Antibody substitutions against an AsnC/Lrp protein

The target is a bacterial transcription regulator AsnC/Lrp ligand binding domain-containing protein.

Target sequence: MPISAYVFIECTAGTARDVAKEASQIKGVKRANSTTGPYDVIVLVEAPDINILGDFIVTKIQGLSGVLRTQTNVIVD

Starting antibody Fv, with VH and VL each numbered sequentially: VH: QVQLVQSGAEVKKPGASVKVSCKAFGYTFTKYFMHWVRQAPGQGLEWVGWIFPGDGDTRYAQKFQGRVTMTRDTSISTAYMELSRLRSDDTAVYYCARPGPNPKDQNFAYWGQGTMVTVSS VL: DIQMTQSPSSVSASVGDRVTIACQASQSVYGFVNWYQQRPGKAPQLLIYKASTLQSGVPSRFSGSGSGTDFTLTINSLQPEDFATYYCQQYPKSPWTFGGGTKLEIK

In silico complex, binder last:
């Protein structure tokens, strides 16, 4: 069964729109939007398993310019 | 110790294709981006694109869209860059490069030795 | 594309001199600039990342500064091994682009 997750991203000032755009182009990302609130970008991801989610998708998100911190919350329903 | 070892020099005619390899040592090949950067003789550096070897995801600079293909073989920890429809202005040294250990630091911390590709009639 | 303009294109200096190389981005790159050293016939080597952080193993005579559009690389007390070409590079916006290079030559 594939796993879905939200990845919440804190960005350096002025980079959120660019981060959201770059994140949306990553394989496994379904949506990426800049947002108001405590996080600057929220990304919806889908992966075949937890290891692919962490090792590939989250790693690629963390490698985007402007990304300070990420928090991954796996969707359990 | 991270090491990137590239294939040898190539001489090609215009219109041909070239495929350069980059074999990785000393780290988990599937967990880091691999970038390709070229340098024409006497010129500066130009980013070509990246591949993420774990899942094969790629991004190419717009200039190379349609002419470049990046692939990998994870069983031998090797990345490939193929450039088609070669022109004389594709003559350059082609480097593979890997970022440093922190994914947020998008730098080119480790470089292959370079592969000279010469396109001439 | 973000253009990175380096100056000077070349500089002659003596061992022991202090040299400053400038790099200017066509739009803000925040603090996301890297610096590389390239000796003739060799691949580039990372010196500084995130504008001011020294890569492991790089001598402390190298330093970087700047933010926004204006960045500098400074080499204090030049050594013979420092005669090379230096490149800046930005990375917040694809395609990642490099400055045109600064060739540092022995006087």
């Amino acid at each position: 069964m594939p796993i879905s997750a939200y990845v919440f991203i804190e960005c350096t000032a002025g980079t959120a729109r660019d981060v959201a755009k770059e994140a949306s182009q990553i394989k496994g990302v379904k949506r990426a939007n800049s947002t108001t609130g405590p996080y600057d970008v929220i990304v919806l991801v889908e992966a075949p398993d937890i290891n692919i989610l962490g090792d590939f998708i989250v790693t690629k998100i963390q490698g985007l310019s402007g990304v300070l911190r990420t928090q991954t919350n796996v969707i359990v329903d | 110790q991270v090491q990137l070892v590239q294939s040898g020099a190539e001489v090609k005619k215009p219109g041909a294709s070239v495929k350069v390899s980059c074999k990785a040592f000393g780290y988990t090949f599937t967990k880091y981006f691999m970038h390709w950067v070229r340098q024409a003789p006497g010129q500066g550096l130009e980013w070509v694109g990246w591949i993420f070897p774990g899942d094969g995801d790629t991004r190419y600079a717009q200039k190379f869209q349609g002419r470049v293909t990046m692939t990998r073989d994870t069983s031998i920890s090797t990345a490939y860059m193929e450039l088609s429809r070669l022109r004389s202005d594709d003559t350059a040294v082609y480097y593979c490069a890997r970022p440093g250990p922190n994914p947020k630091d998008q730098n080119f911390a480790y470089w292959g030795q370079g592969t000279m590709v010469t396109v001439s009639s | 594309d973000i253009q990175m303009t380096q100056s000077p294109s070349s500089v002659s200096a003596s061992v022991g001199d202090r040299v400053t190389i400038a790099c200017q981005a066509s739009q803000s790159v925040y603090g996301f600039v890297n610096w590389y050293q390239q000796r003739p016939g060799k691949a580039p080597q990372l010196l500084i990342y995130k504008a001011s952080t020294l890569q492991s193993g790089v001598p402390s005579r190298f330093s970087g500064s700047g933010s926004g559009t204006d960045f500098t690389l400074t080499i204090n007390s030049l050594q013979p091994e420092d005669f090379a070409t230096y490149y800046c590079q930005q990375y917040p916006k694809s395609p990642w682009t490099f400055g045109g290079g600064t060739k540092l030559e022995i006087k």

All structures and outcomes here are computed predictions, and none has been tested in the laboratory.

Problem 1. What happens when the starting design, our first parent, receives VH K31R and VH D57K?

Solution. The pair is predicted to be strongly deleterious. In the parent, VH K31 forms a salt bridge with target D55, while VH D57 forms one with target K60 and hydrogen bonds to the target K27 backbone. The variant cannot be placed reliably on the target. K31R keeps its charge, so repulsion between VH K57 and target K60 is the likelier cause, though neither substitution is isolated.

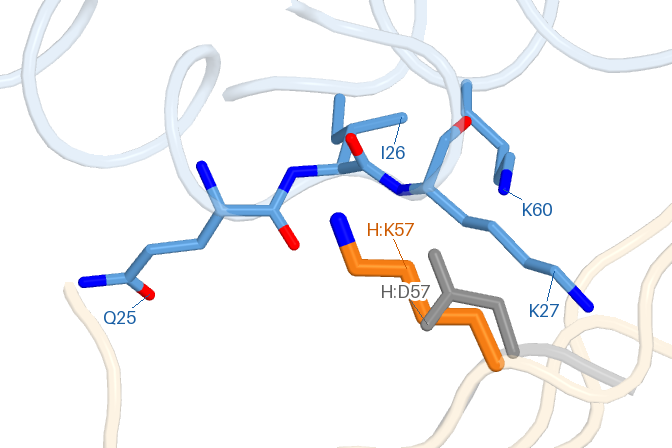
VH D57K laid onto the parent's pose, with the old side chain gray, the new one orange, and target Q25, I26, K27 and K60 blue. Throughout, dashed lines are the polar contacts of just the one model drawn; the description keeps to bonds found in a majority of the models.

Problem 2. How do VH D55K and VL Y91R fare together?

Solution. This is a far poorer predicted binder, with no dependable pose. In the parent, VH D55 also pairs with target K60, rests against target F56 and bonds through its backbone to target K27. VL Y91 contacts target S65. Charge reversal beside the lysine may again be responsible, but VL R91 could contribute.

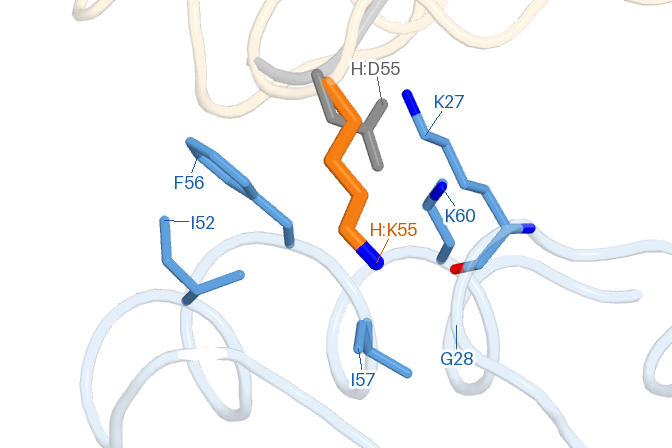
VH D55K laid onto the parent's pose, near target K27, F56 and K60.

Problem 3. What does VL W96Y do in CDR-L3?

Solution. It is predicted to be beneficial, and the variant becomes the parent. The tryptophan has no consistent target contact, and the tyrosine only grazes target E22. Elsewhere, VL Y30 gains a hydrogen bond to target D18 and VL F32 meets target S65, while VH R59 loses its bond to the target Q25 backbone. The smaller ring may help indirectly by letting the VL loops settle.

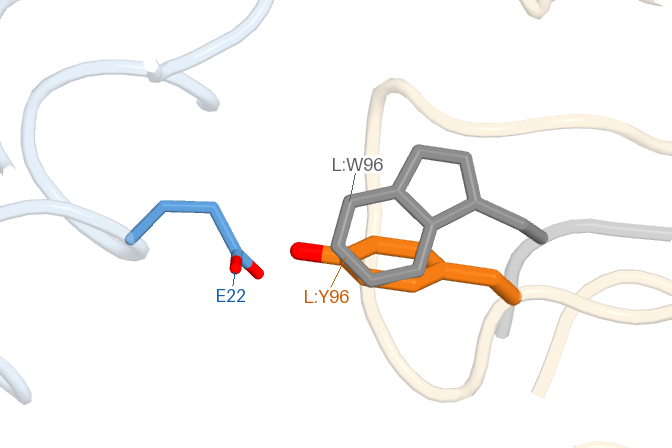
VL W96Y beside target E22.

Problem 4. What follows from VH F33E with VH K104Y?

Solution. The combination is predicted to be strongly deleterious. In the parent, VH F33 lies against target K60 and VH K104 against target V67; the variant's placement is uncertain. Glutamate near a lysine looks attractive, but may not replace an aromatic ring's packing. The bulky tyrosine could equally be responsible.

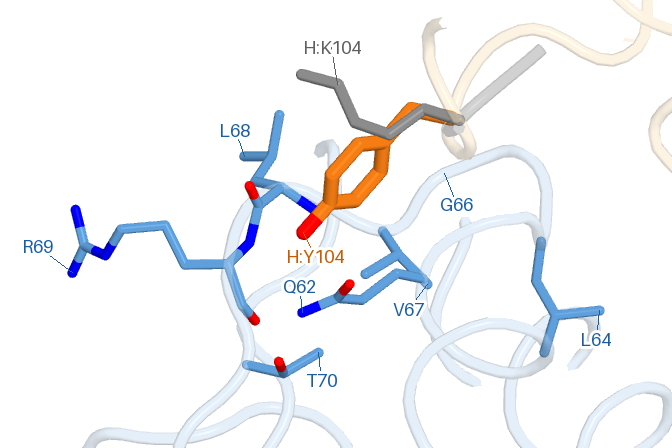
VH K104Y laid onto the parent's pose, near target Q62, V67 and L68.

Problem 5. How does VH D55W compare with the parent?

Solution. It is a far poorer predicted binder, without a reliable pose. Tryptophan could in principle pack against target F56, but it cannot reproduce the aspartate's salt bridge to target K60. Lost charge and added bulk are both plausible causes.

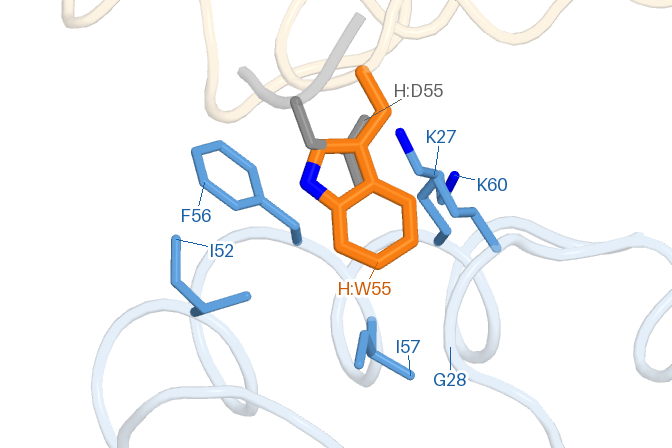
VH D55W with target K27, F56 and K60.

Problem 6. And VH D55V?

Solution. This too is predicted to be strongly deleterious, and no convincing complex emerges. Valine is close to aspartate in size, so bulk alone is an unlikely explanation at this position. The common thread appears to be loss of the negative charge facing target K60.

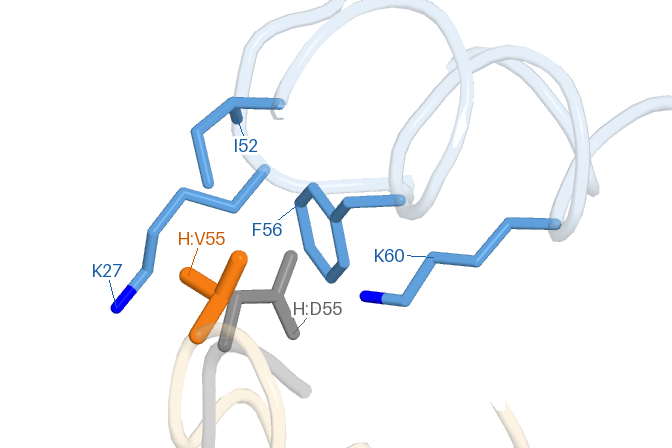
VH D55V with target K27, I52, F56 and K60.

Problem 7. What is the effect of VH D57L?

Solution. The variant is a much poorer predicted binder and cannot be positioned with confidence. Leucine can form neither the aspartate's salt bridge to target K60 nor its hydrogen bond to the target K27 backbone. This suggests that VH D55 cannot cover for its neighbour.

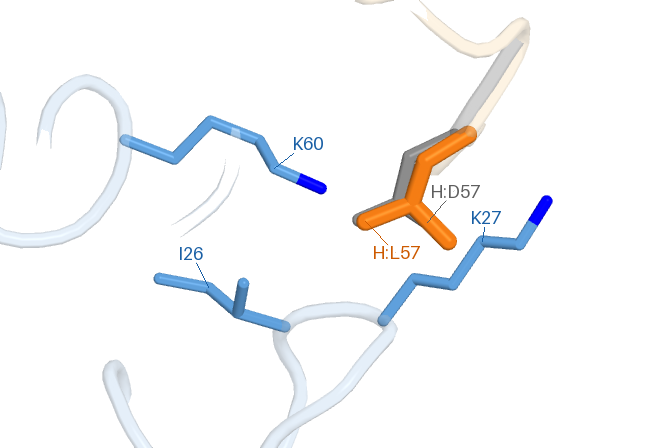
VH D57L laid onto the parent's pose, near target I26, K27 and K60.

Problem 8. How does VH D33 in place of F33 fare alongside VL Y96F?

Solution. VH F33D with VL Y96F is predicted to be strongly deleterious, leaving the pose unresolved. The ring against target K60 is gone, as is the hydroxyl of the tyrosine near target E22. Both variants with an acid at VH 33 fare badly, which hints that the ring matters, but each carries another substitution.

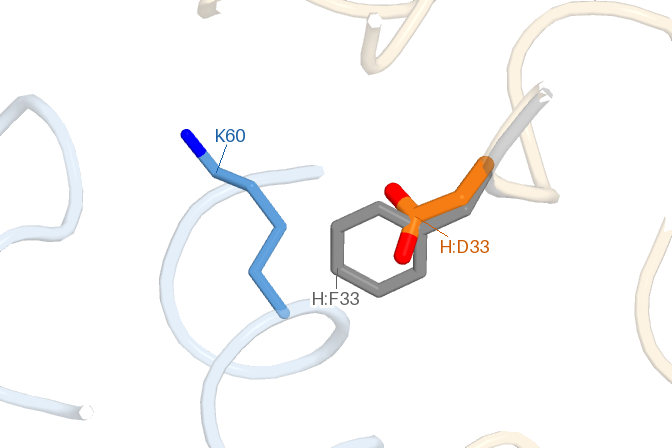
VH F33D laid onto the parent's pose, beside target K60.

Problem 9. What do VH D57A and VL F32Q do together?

Solution. They give a far poorer predicted binder, and the pose shifts. VH A57 only brushes target K60, without the aspartate's salt bridge or hydrogen bond. VL Q32 gives up the ring's packing on target S65 and G66 for a faint contact with target L68. VH D55 also loses touch with target K27 and F56. Either substitution could drive the shift.

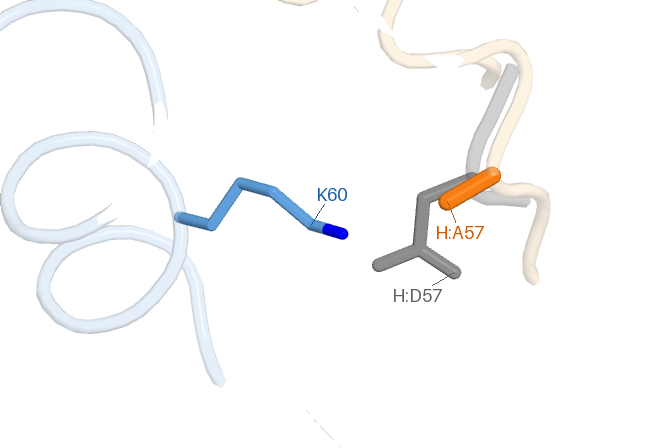
VH D57A beside target K60, with the parent laid onto the new pose.

Problem 10. What comes of VL S94T?

Solution. It is a better predicted binder and becomes the parent. Serine only skims target E22 and Q25, whereas threonine hydrogen bonds to E22 through both backbone and side chain. Its extra methyl group may hold the hydroxyl in a useful orientation. VH K104 also gains contacts with target G63 and S65, while VH Q106 loses its bond to that glycine.

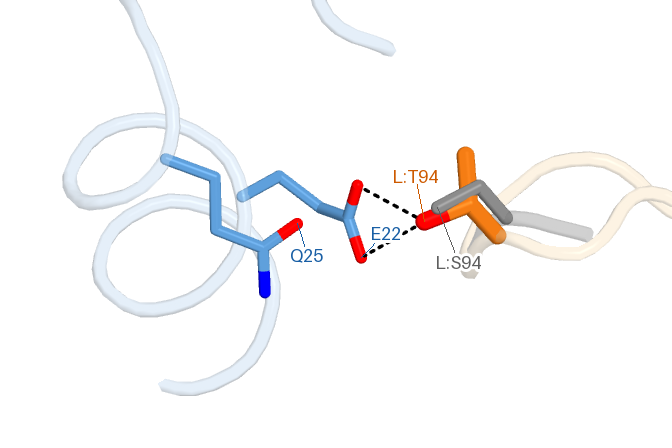
VL S94T with target E22 and Q25.

Problem 11. How does the parent respond to VH T30D plus VH D55Y?

Solution. The pair is predicted to be strongly deleterious, with no trustworthy pose. VH T30 scarcely reaches target F56, whereas VH D55 pairs with target K60. Given the single substitutions at VH 55, losing that salt bridge probably suffices to explain the result.

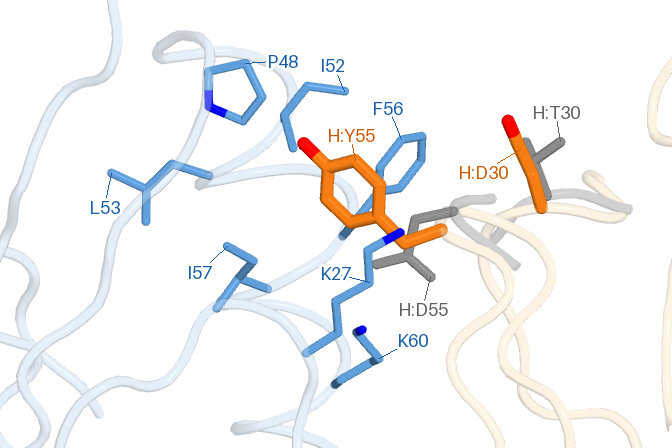
VH D55Y and T30D laid onto the parent's pose, near target K27, F56 and K60.

Problem 12. What does VL Y30L do in CDR-L1?

Solution. It is predicted to be deleterious. Tyrosine lies across target G14 and T15 and hydrogen bonds to target D18 and the G14 backbone. Leucine makes only glancing contact with target T12, A13 and T15, so the lost bonds and packing probably account for the decline.

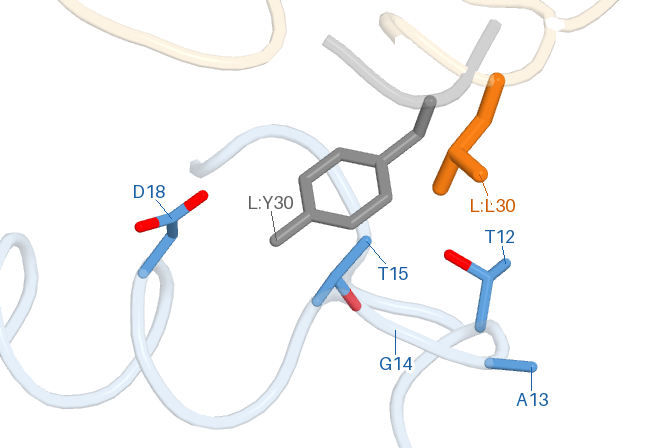
VL Y30L with target T12, A13, G14, T15 and D18.

Problem 13. What about VL Y30F?

Solution. This is also a poorer predicted binder. Phenylalanine preserves the packing on target G14 and T15 but loses the hydrogen bonds, suggesting that the tyrosine hydroxyl matters in this parent.

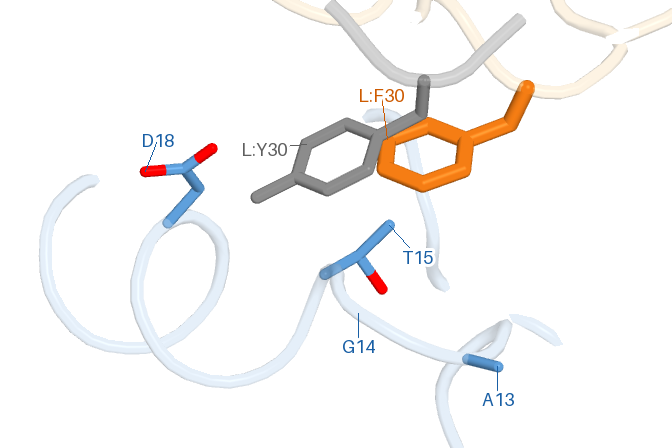
VL Y30F with target G14, T15 and D18.

Problem 14. What results from VH F52N with VH K104R?

Solution. The variant is a far poorer predicted binder, and its placement is unclear. In the parent, VH F52 sits against target F56, T59 and K60, and VH K104 contacts target G63 and S65. Small, polar asparagine probably cannot cover that helical patch, although an effect of the arginine cannot be excluded.

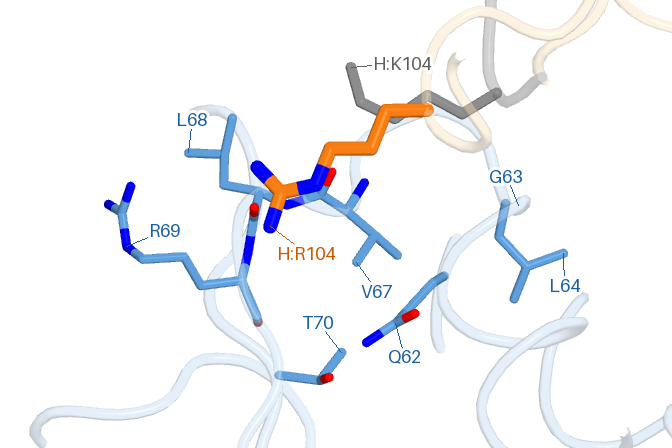
VH K104R laid onto the parent's pose, near target G63, V67 and L68.

Problem 15. How does VL Y30L fare when joined by VL P92K?

Solution. The pair is predicted to be beneficial and is kept. VL L30 again touches the target only lightly, but VL K92 forms a salt bridge with target D18, which proline merely grazes. Since Y30L alone is deleterious in the same parent, P92K accounts for the turnaround, plausibly by giving D18 a new partner. Lysine alongside the original tyrosine remains untested.

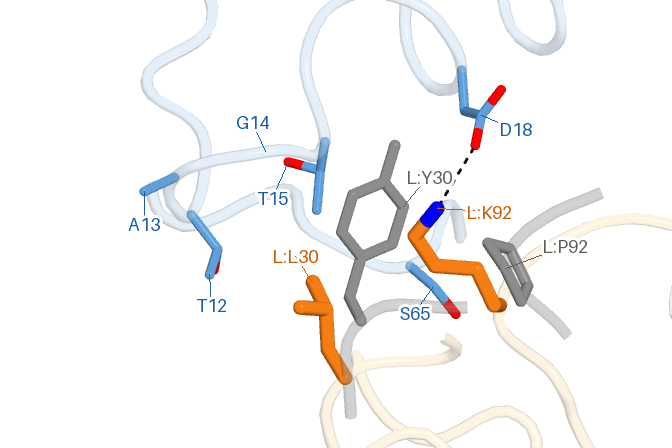
VL Y30L and P92K with target A13, T15, D18 and S65.

This variant is the best overall and a far better predicted binder than the start, with a confidently modelled interface. It carries VL Y30L, P92K, S94T and W96Y, and VH is unchanged.

Final sequence: VH: QVQLVQSGAEVKKPGASVKVSCKAFGYTFTKYFMHWVRQAPGQGLEWVGWIFPGDGDTRYAQKFQGRVTMTRDTSISTAYMELSRLRSDDTAVYYCARPGPNPKDQNFAYWGQGTMVTVSS VL: DIQMTQSPSSVSASVGDRVTIACQASQSVLGFVNWYQQRPGKAPQLLIYKASTLQSGVPSRFSGSGSGTDFTLTINSLQPEDFATYYCQQYKKTPYTFGGGTKLEIK

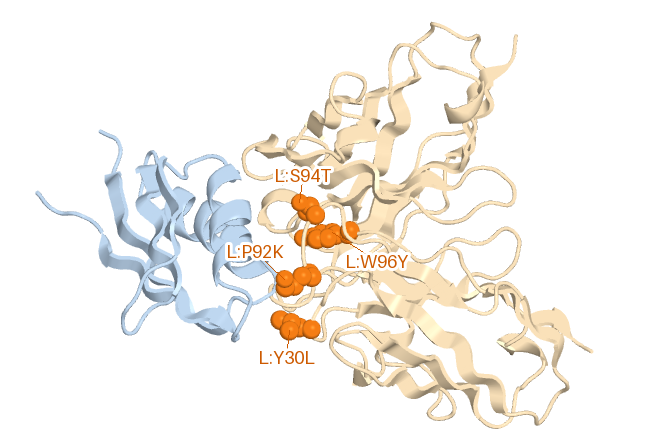
The final complex, with the target pale blue, the binder pale orange and the side chains that differ from the start as orange spheres.

The predictions favor surrounding target K60 with aspartates at VH 55 and 57 and, on less direct evidence, aromatic rings at VH 33 and 52. In the final model, VH K31 pairs with target D55 and VH R59 with target E22, while VH K104, VH Q106, VL F32 and VL Y91 hold the target stretch from G63 to L68. The predicted gains lie in CDR-L3: threonine at VL 94 to bond with target E22, tyrosine at VL 96, and lysine at VL 92 to pair with target D18. The predictions argue against neutral or positive side chains at VH 55 and 57, and against removing the VL Y30 hydroxyl unless target D18 gains another partner.